Target, a DUF6970 domain-containing protein from Cytophagales: MSNPTFSGVQCVLKIRLTNPNMRAIYYLFFTVIVVSSCKEESEGVCTSEPFEAYEWLSDIRTNLDNSETVTSITQYVYNDNCVYEVNYGAYVDALVIVYNEQGEEICKFGGIAGFNTCPDFDEKATNEKVIFQK

Starting design, an 85-residue minibinder: NLEEEERQKMRRILRRAFQYYVSAGEYEDAYYILKKMKEEFGASEEYYRYLKSLKDRYINKYNQDGEKPNKYLLYEMLYQLALLA

A model of the two together, with the target as the first chain:
């Protein structure tokens, strides 16, 4: 006997309504469709205490706090994951790096080369929360 | 709040455009982006730091290359920096 796996597919199964009057069903079962939406998970994805949770991020904050330029750390949801954008300074050639929760670089912007390794970031990133600003 | 999200998106896009124009050596366009930042978000510390850094890069680039800078652009940036003093 095989068990069907519904992990990432559960949201799709809720959307798979084949009734001919789709608009009327859409209104009547609005709450069910909203509950099955994976989009609501974005608010619960990010810890409210990122500096307590991630020593690597707390170390970055300390270095930024000692900087002589304007710096910041901003929390986002990007591609259904919590990410941290670090603005290392308000000067030409400054880097902006986006890190995942493990402290791994996933996006790089700026620098002498004018990097832009995530051209969709500014369009797709949501739930912006500035967690450090100097 | 939808309006605020669009404003923050604009701030990010302007920052990216500034970085692009600086890396391309298009300093007049980079300065135009800073003017846009000031118009939309005010004469902030961030604006001041970018402007000062751009002015220094502009002078440095032309000193290294033996070319004379566009003095109208240079004077404009110096004037704007003086207003912030």
């Amino acid at each position: 006997m095989s068990n069907p796996t519904f992990s990432g597919v559960q949201c799709v199964l809720k959307i798979r309504l084949t009734n001919p009057n789709m608009r009327a069903i859409y209104y009547l079962f609005f709450t069910v469709i909203v509950v099955s939406s994976c989009k609501e998970e974005s608010e619960g994805v990010c810890t409210s205490e990122p500096f307590e949770a991630y020593e690597w991020l707390s170390d970055i904050r300390t270095n930024l706090d000692n900087s002589e330029t304007v710096t910041s750390i901003t929390q986002y949801v990007y591609n259904d994951n919590c990410v941290y954008e670090v603005n290392y300074g308000a000067y030409v050639d400054a880097l902006v790096i986006v890190y995942n929760e493990q402290g791994e670089e996933i996006c790089k912007f700026g620098g002498i080369a004018g990097f832009n390794t995530c051209p969709d970031f500014d369009e797709k990133a949501t739930n912006e929360k500035v967690i450090f600003q100097k | 709040n939808l309006e605020e999200e669009e404003r923050q998106k604009m701030r990010r896009i302007l920052r990216r455009a500034f970085q692009y124009y600086v890396s391309a050596g298009e300093y007049e366009d980079a300065y135009y982006i800073l003017k846009k930042m000031k118009e939309e978000f005010g004469a902030s510390e961030e604006y001041y730091r970018y402007l000062k850094s751009l002015k220094d890069r502009y002078i440095n680039k032309y000193n290294q290359d033996g070319e004379k800078p566009n003095k109208y652009l240079l004077y404009e940036m110096l004037y704007q920096l003086a207003l912030l003093a």

The site consists largely of target loops. Binder helix 1 faces an acidic region containing the target's E85, D122 and E128, while helix 3 lies against the target's V70 and its loop from A90 to D93. All structures and all changes in binding described here are computed, not measured in the laboratory.

Round 1 makes the binder replacement R12→Q, which ranks far lower than the starting design. From helix 1, R12 rests against the target's Y76, hydrogen-bonds to the backbone of D122 and forms salt bridges with D122 and E128. The variant has no reliably predicted position on the target. Glutamine is shorter and neutral, so it probably cannot reproduce these links.

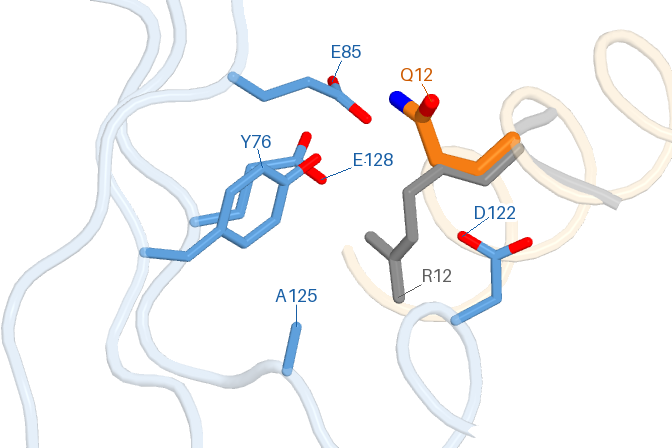
R12→Q laid onto the earlier pose near target Y76, D122 and E128, with the old side chain gray, the new one orange and target residues blue. In every panel, a dashed line is a polar contact in that particular model; the description keeps to bonds found in a majority of the models.

In round 2, S53→M in helix 3 makes the modelled interaction much weaker. The serine sits against the target's Y91 and V92 and hydrogen-bonds to the V92 backbone. Methionine lacks the hydroxyl and may be too large for this close approach, although the variant's placement is too uncertain to show a clash.

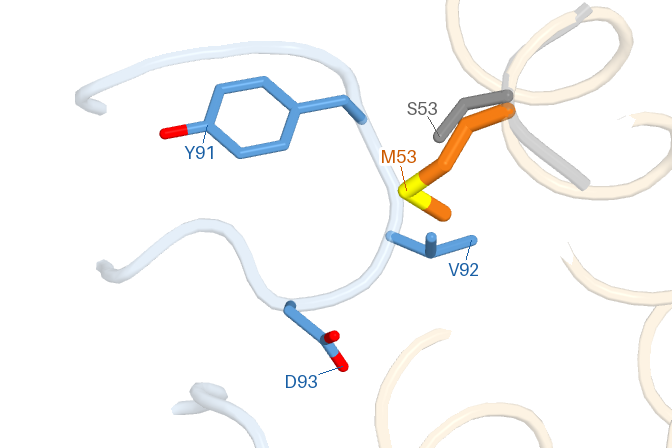
S53→M superimposed on the earlier pose, beside target Y91, V92 and D93.

Round 3 tests R16→L in helix 1, and the predicted effect is strongly negative. R16 bridges the target's E85 and D122 and lies against F109. No dependable complex emerges with leucine, plausibly because a hydrophobic side chain leaves both carboxylates without their partner.

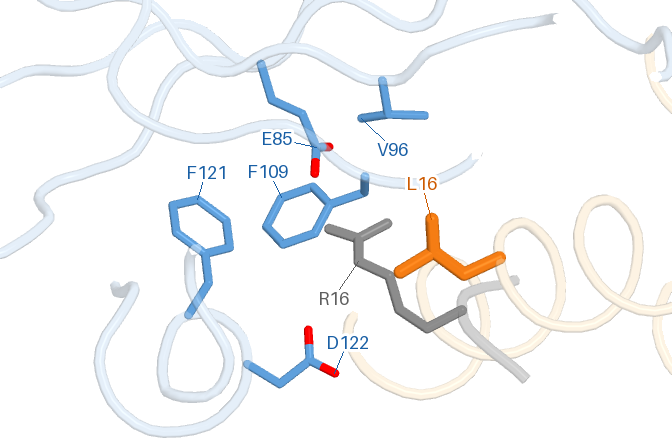
R16→L with target E85, F109 and D122.

Round 4 introduces R49→E in helix 3, which ranks higher and becomes the running best. The arginine touches only the target's A90. Glutamate keeps that contact, adds contacts with T69 and V70, and hydrogen-bonds to T69 and the V70 backbone. Engaging a second target loop in this way is a likely source of the gain.

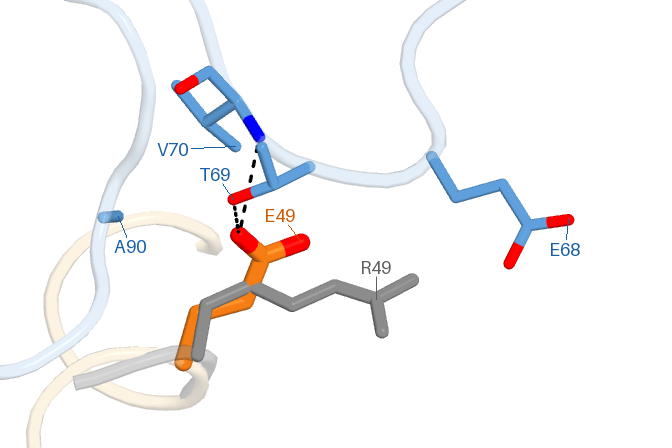
R49→E with target T69, V70 and A90.

With E49→Y in round 5, the modelled interaction gets weaker, so E49 stays. Tyrosine still meets the target's V70 and A90, but it loses T69 and both hydrogen bonds, and the binder's E45 comes away from V70. An aromatic ring apparently does not make up for the carboxylate's interactions.

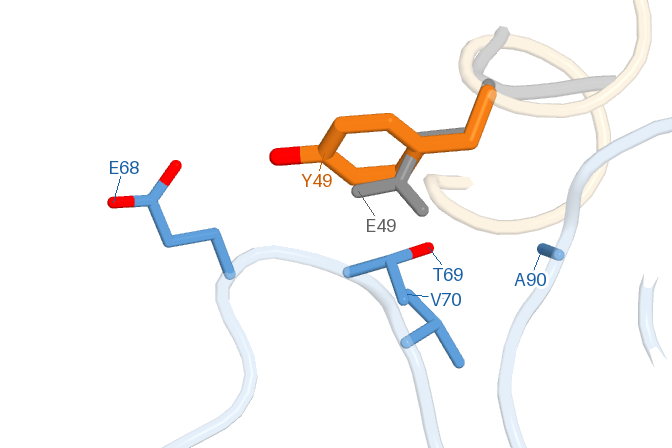
E49→Y beside target T69, V70 and A90.

Round 6 combines F18→Y in helix 1 with E46→L in helix 3, and the pair ranks lower. F18 rests on the target's V92, which tyrosine only grazes. E46 lightly touches the target's V70, N87 and A90, whereas leucine settles on V70. The binder also shifts, separating its Q19 from target G110 and its E49 from target T69. The loss cannot be assigned to either replacement alone.

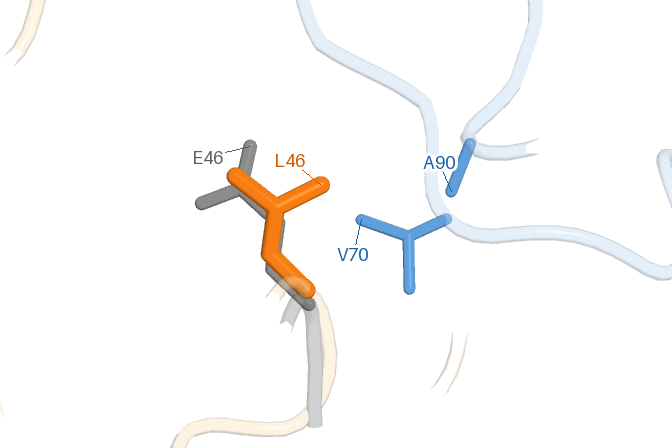
E46→L near target V70 and A90, with the old binder laid onto the new pose.

In round 7, I13→V and R16→Q, both in helix 1, are together predicted to be severely damaging. I13 only brushes the target's D122, while R16 pairs with E85 and D122. The variant cannot be placed with confidence. Losing the arginine is the likelier cause given round 3, though a contribution from valine is not excluded.

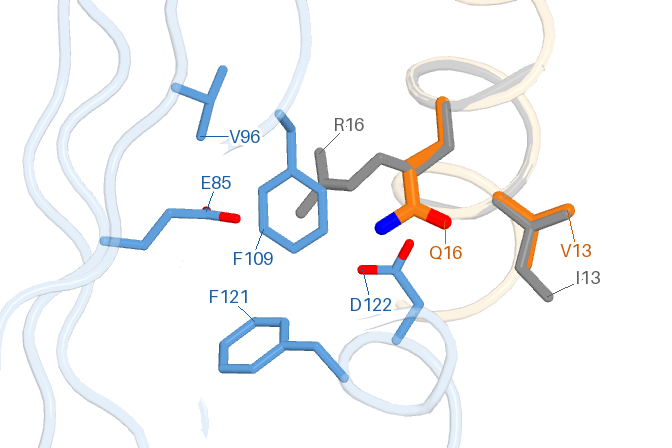
I13→V and R16→Q laid onto the earlier pose, near target E85, F109 and D122.

V22→M, in round 8, is predicted to destabilize the complex greatly. This helix 1 valine is one of several binder residues around the target's V92, and with methionine no clear binding arrangement remains. Both side chains are hydrophobic, which points to size or shape as the difficulty.

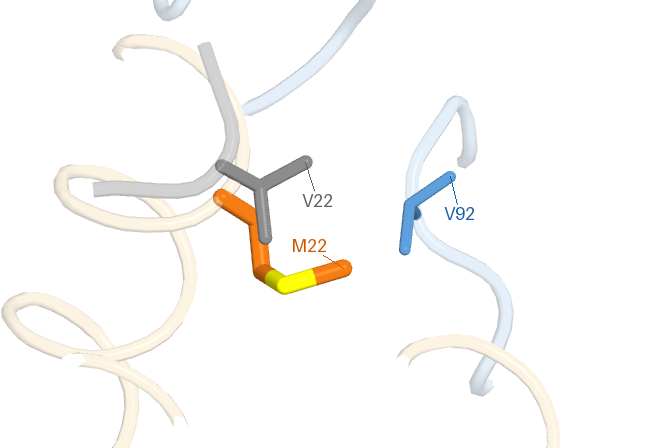
V22→M next to target V92.

Round 9 tries E49→I, and the design ranks far below the running best. Isoleucine cannot form the glutamate's side-chain hydrogen bonds to the target's T69 and V70, and its branched shape may also fit poorly. Its own contacts are unknown because the predicted pose is unreliable.

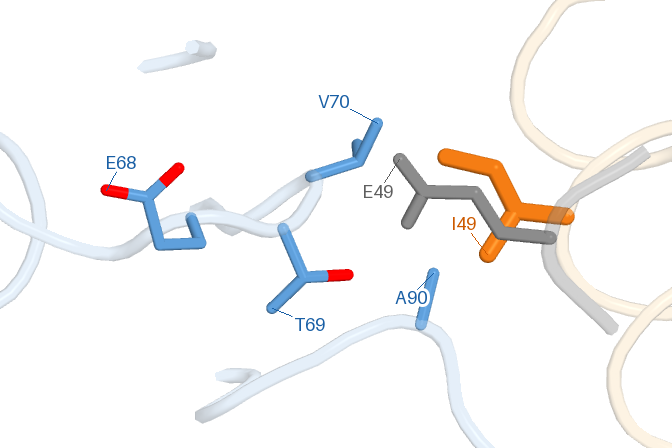
E49→I with target T69, V70 and A90.

In round 10, L54→I in helix 3 has a large negative predicted effect. The leucine barely reaches the target's V92 in the running best, and isoleucine actually makes fuller contact. However, the binder's Y50 loses its backbone hydrogen bond to target A90, and S53 loses contact with target Y91. Branching closer to the backbone may disturb how the helix sits on this loop.

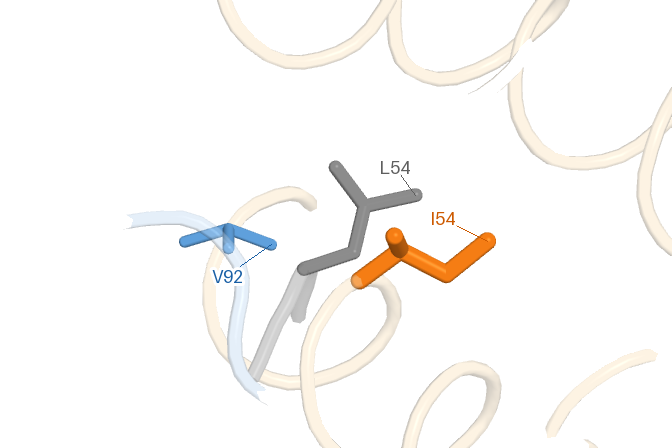
L54→I beside target V92.

Round 11 makes the replacement V22→Y, and the modelled interaction weakens sharply. The valine's contact with the target's V92 gives way to a complex with no well-defined geometry. Taken with the methionine result, this suggests there is little room for a larger side chain.

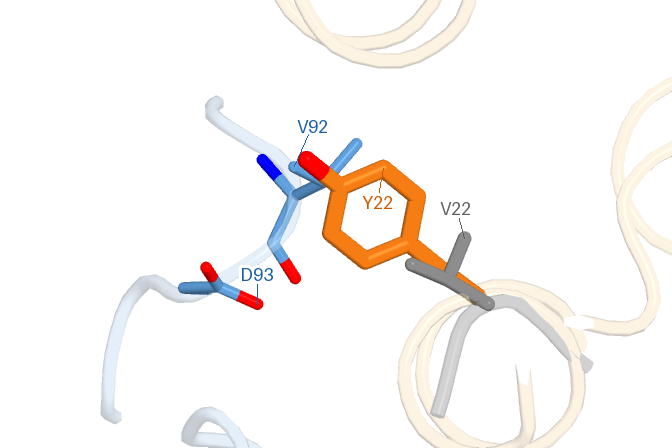
V22→Y superimposed on the earlier pose, near target V92 and D93.

Round 12 pairs Q8→N with R15→K in helix 1. The combination is predicted to be advantageous, and both are carried forward. Asparagine touches the target's E128 as glutamine does, and lysine just reaches the target's N87, where arginine has no consistent contact. These small differences do not explain the gain or show which replacement is responsible.

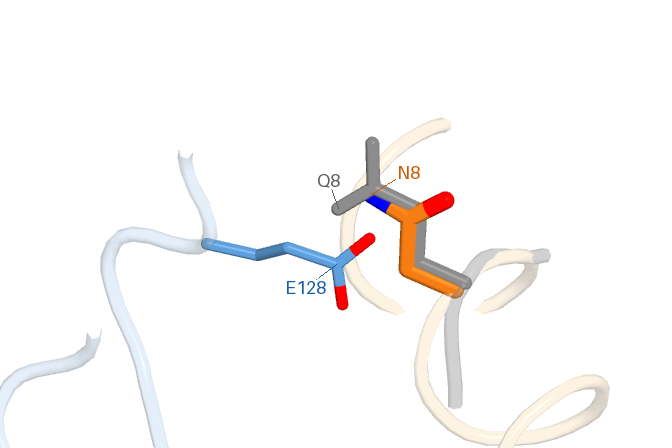
Q8→N next to target E128.

In round 13, Y50→L in helix 3 is predicted to stabilize the complex and joins the running best. Leucine keeps the contacts with the target's A90 and Y91, although the backbone hydrogen bond to A90 disappears, as does the bond from binder E49 to target T69. On helix 1, R11 gains a salt bridge with the target's E128. The smaller side chain may let the binder settle in a way that outweighs the lost bonds.

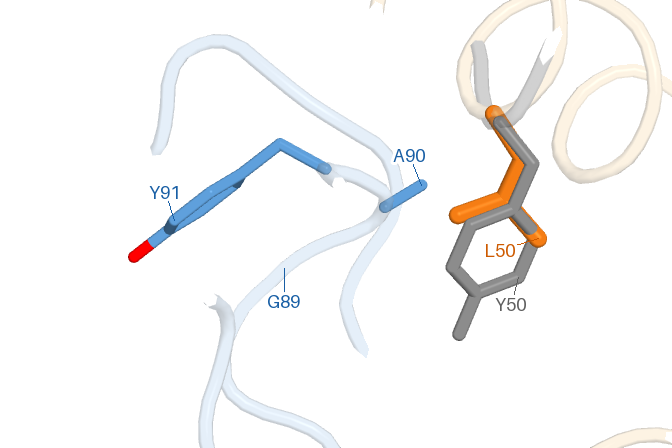
Y50→L with target G89, A90 and Y91.

Round 14 tests E76→D in helix 4, which is predicted to be tolerated and ranks about level with the running best. Neither side chain makes a lasting contact with the target, consistent with a position outside the interface. E76 is retained.

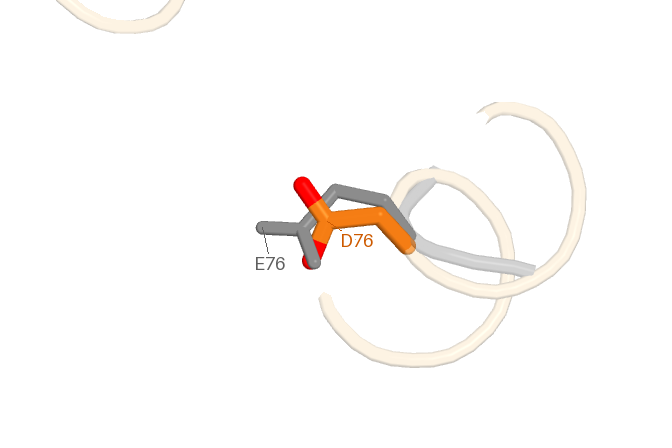
E76→D, with no target residue near enough to be drawn.

Round 15 applies E46→L on its own, and it ranks much lower. In the current running best, E46 hydrogen-bonds to the target's N87. Leucine exchanges that bond for a contact with target A90, and the binder's E49 loses touch with target T69. A polar side chain seems to suit this position, in agreement with round 6, although the background there differs.

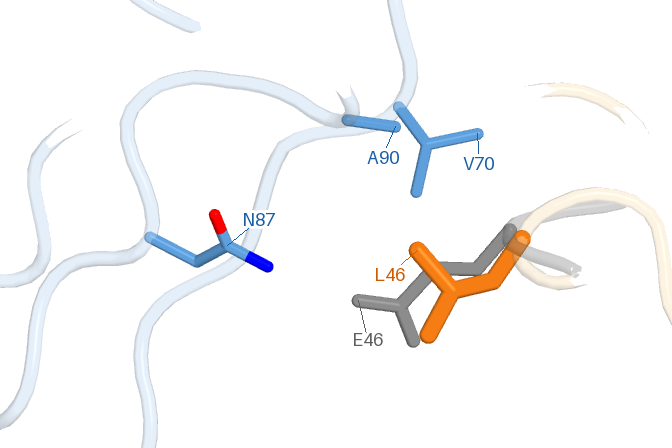
E46→L with target V70, N87 and A90.

In round 16, the predicted effect of F18→L is negative. Leucine still touches the target's V92, and the binder's L50 and S53 gain contacts with it while R57 loses one. Binder E49 also regains its hydrogen bond to target T69. The contacts alone do not account for the decline, but the phenyl ring may cover V92 better.

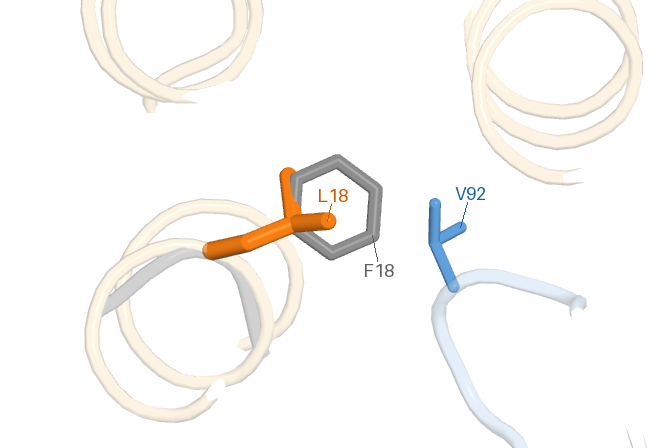
F18→L beside target V92.

The best design overall is that of round 13, which carries Q8→N, R15→K, R49→E and Y50→L. It ranks far higher than the starting design, and its interface is predicted with confidence.

Final sequence: NLEEEERNKMRRILKRAFQYYVSAGEYEDAYYILKKMKEEFGASEEYYELLKSLKDRYINKYNQDGEKPNKYLLYEMLYQLALLA

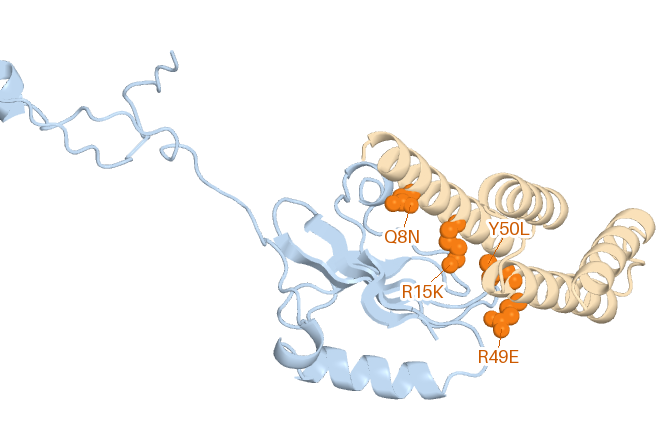
The final complex, with the target pale blue, the binder pale orange and side chains that differ from the start as orange spheres.

The predictions favor a binder that presents positive charge to the target's acidic region. On helix 1, R12 reaches target E128 and the backbone of D122 and A125, while R16 pairs with E85 and D122. Every variant that makes either arginine neutral ranks far lower. Binder K9 and R11 add salt bridges to target E123 and E128, though neither is tested directly, and N8 and K15 are supported only as a pair.

Around the target's A90, Y91 and V92, the predictions favor a close, mostly hydrophobic fit: phenylalanine at binder position 18, a compact valine at 22, leucines at 50 and 54, and a small serine at 53 that bonds to the V92 backbone. Binder R57 borders this patch with a salt bridge to target D93. Larger side chains at 22 or 53, isoleucine at 54 and leucine at 18 are all predicted to weaken binding.

Toward the target's N87, T69 and V70, the predictions favor glutamates at binder positions 46 and 49, where they can form hydrogen bonds. The hydrophobic and aromatic replacements tried at these positions are disfavored, as is arginine at 49.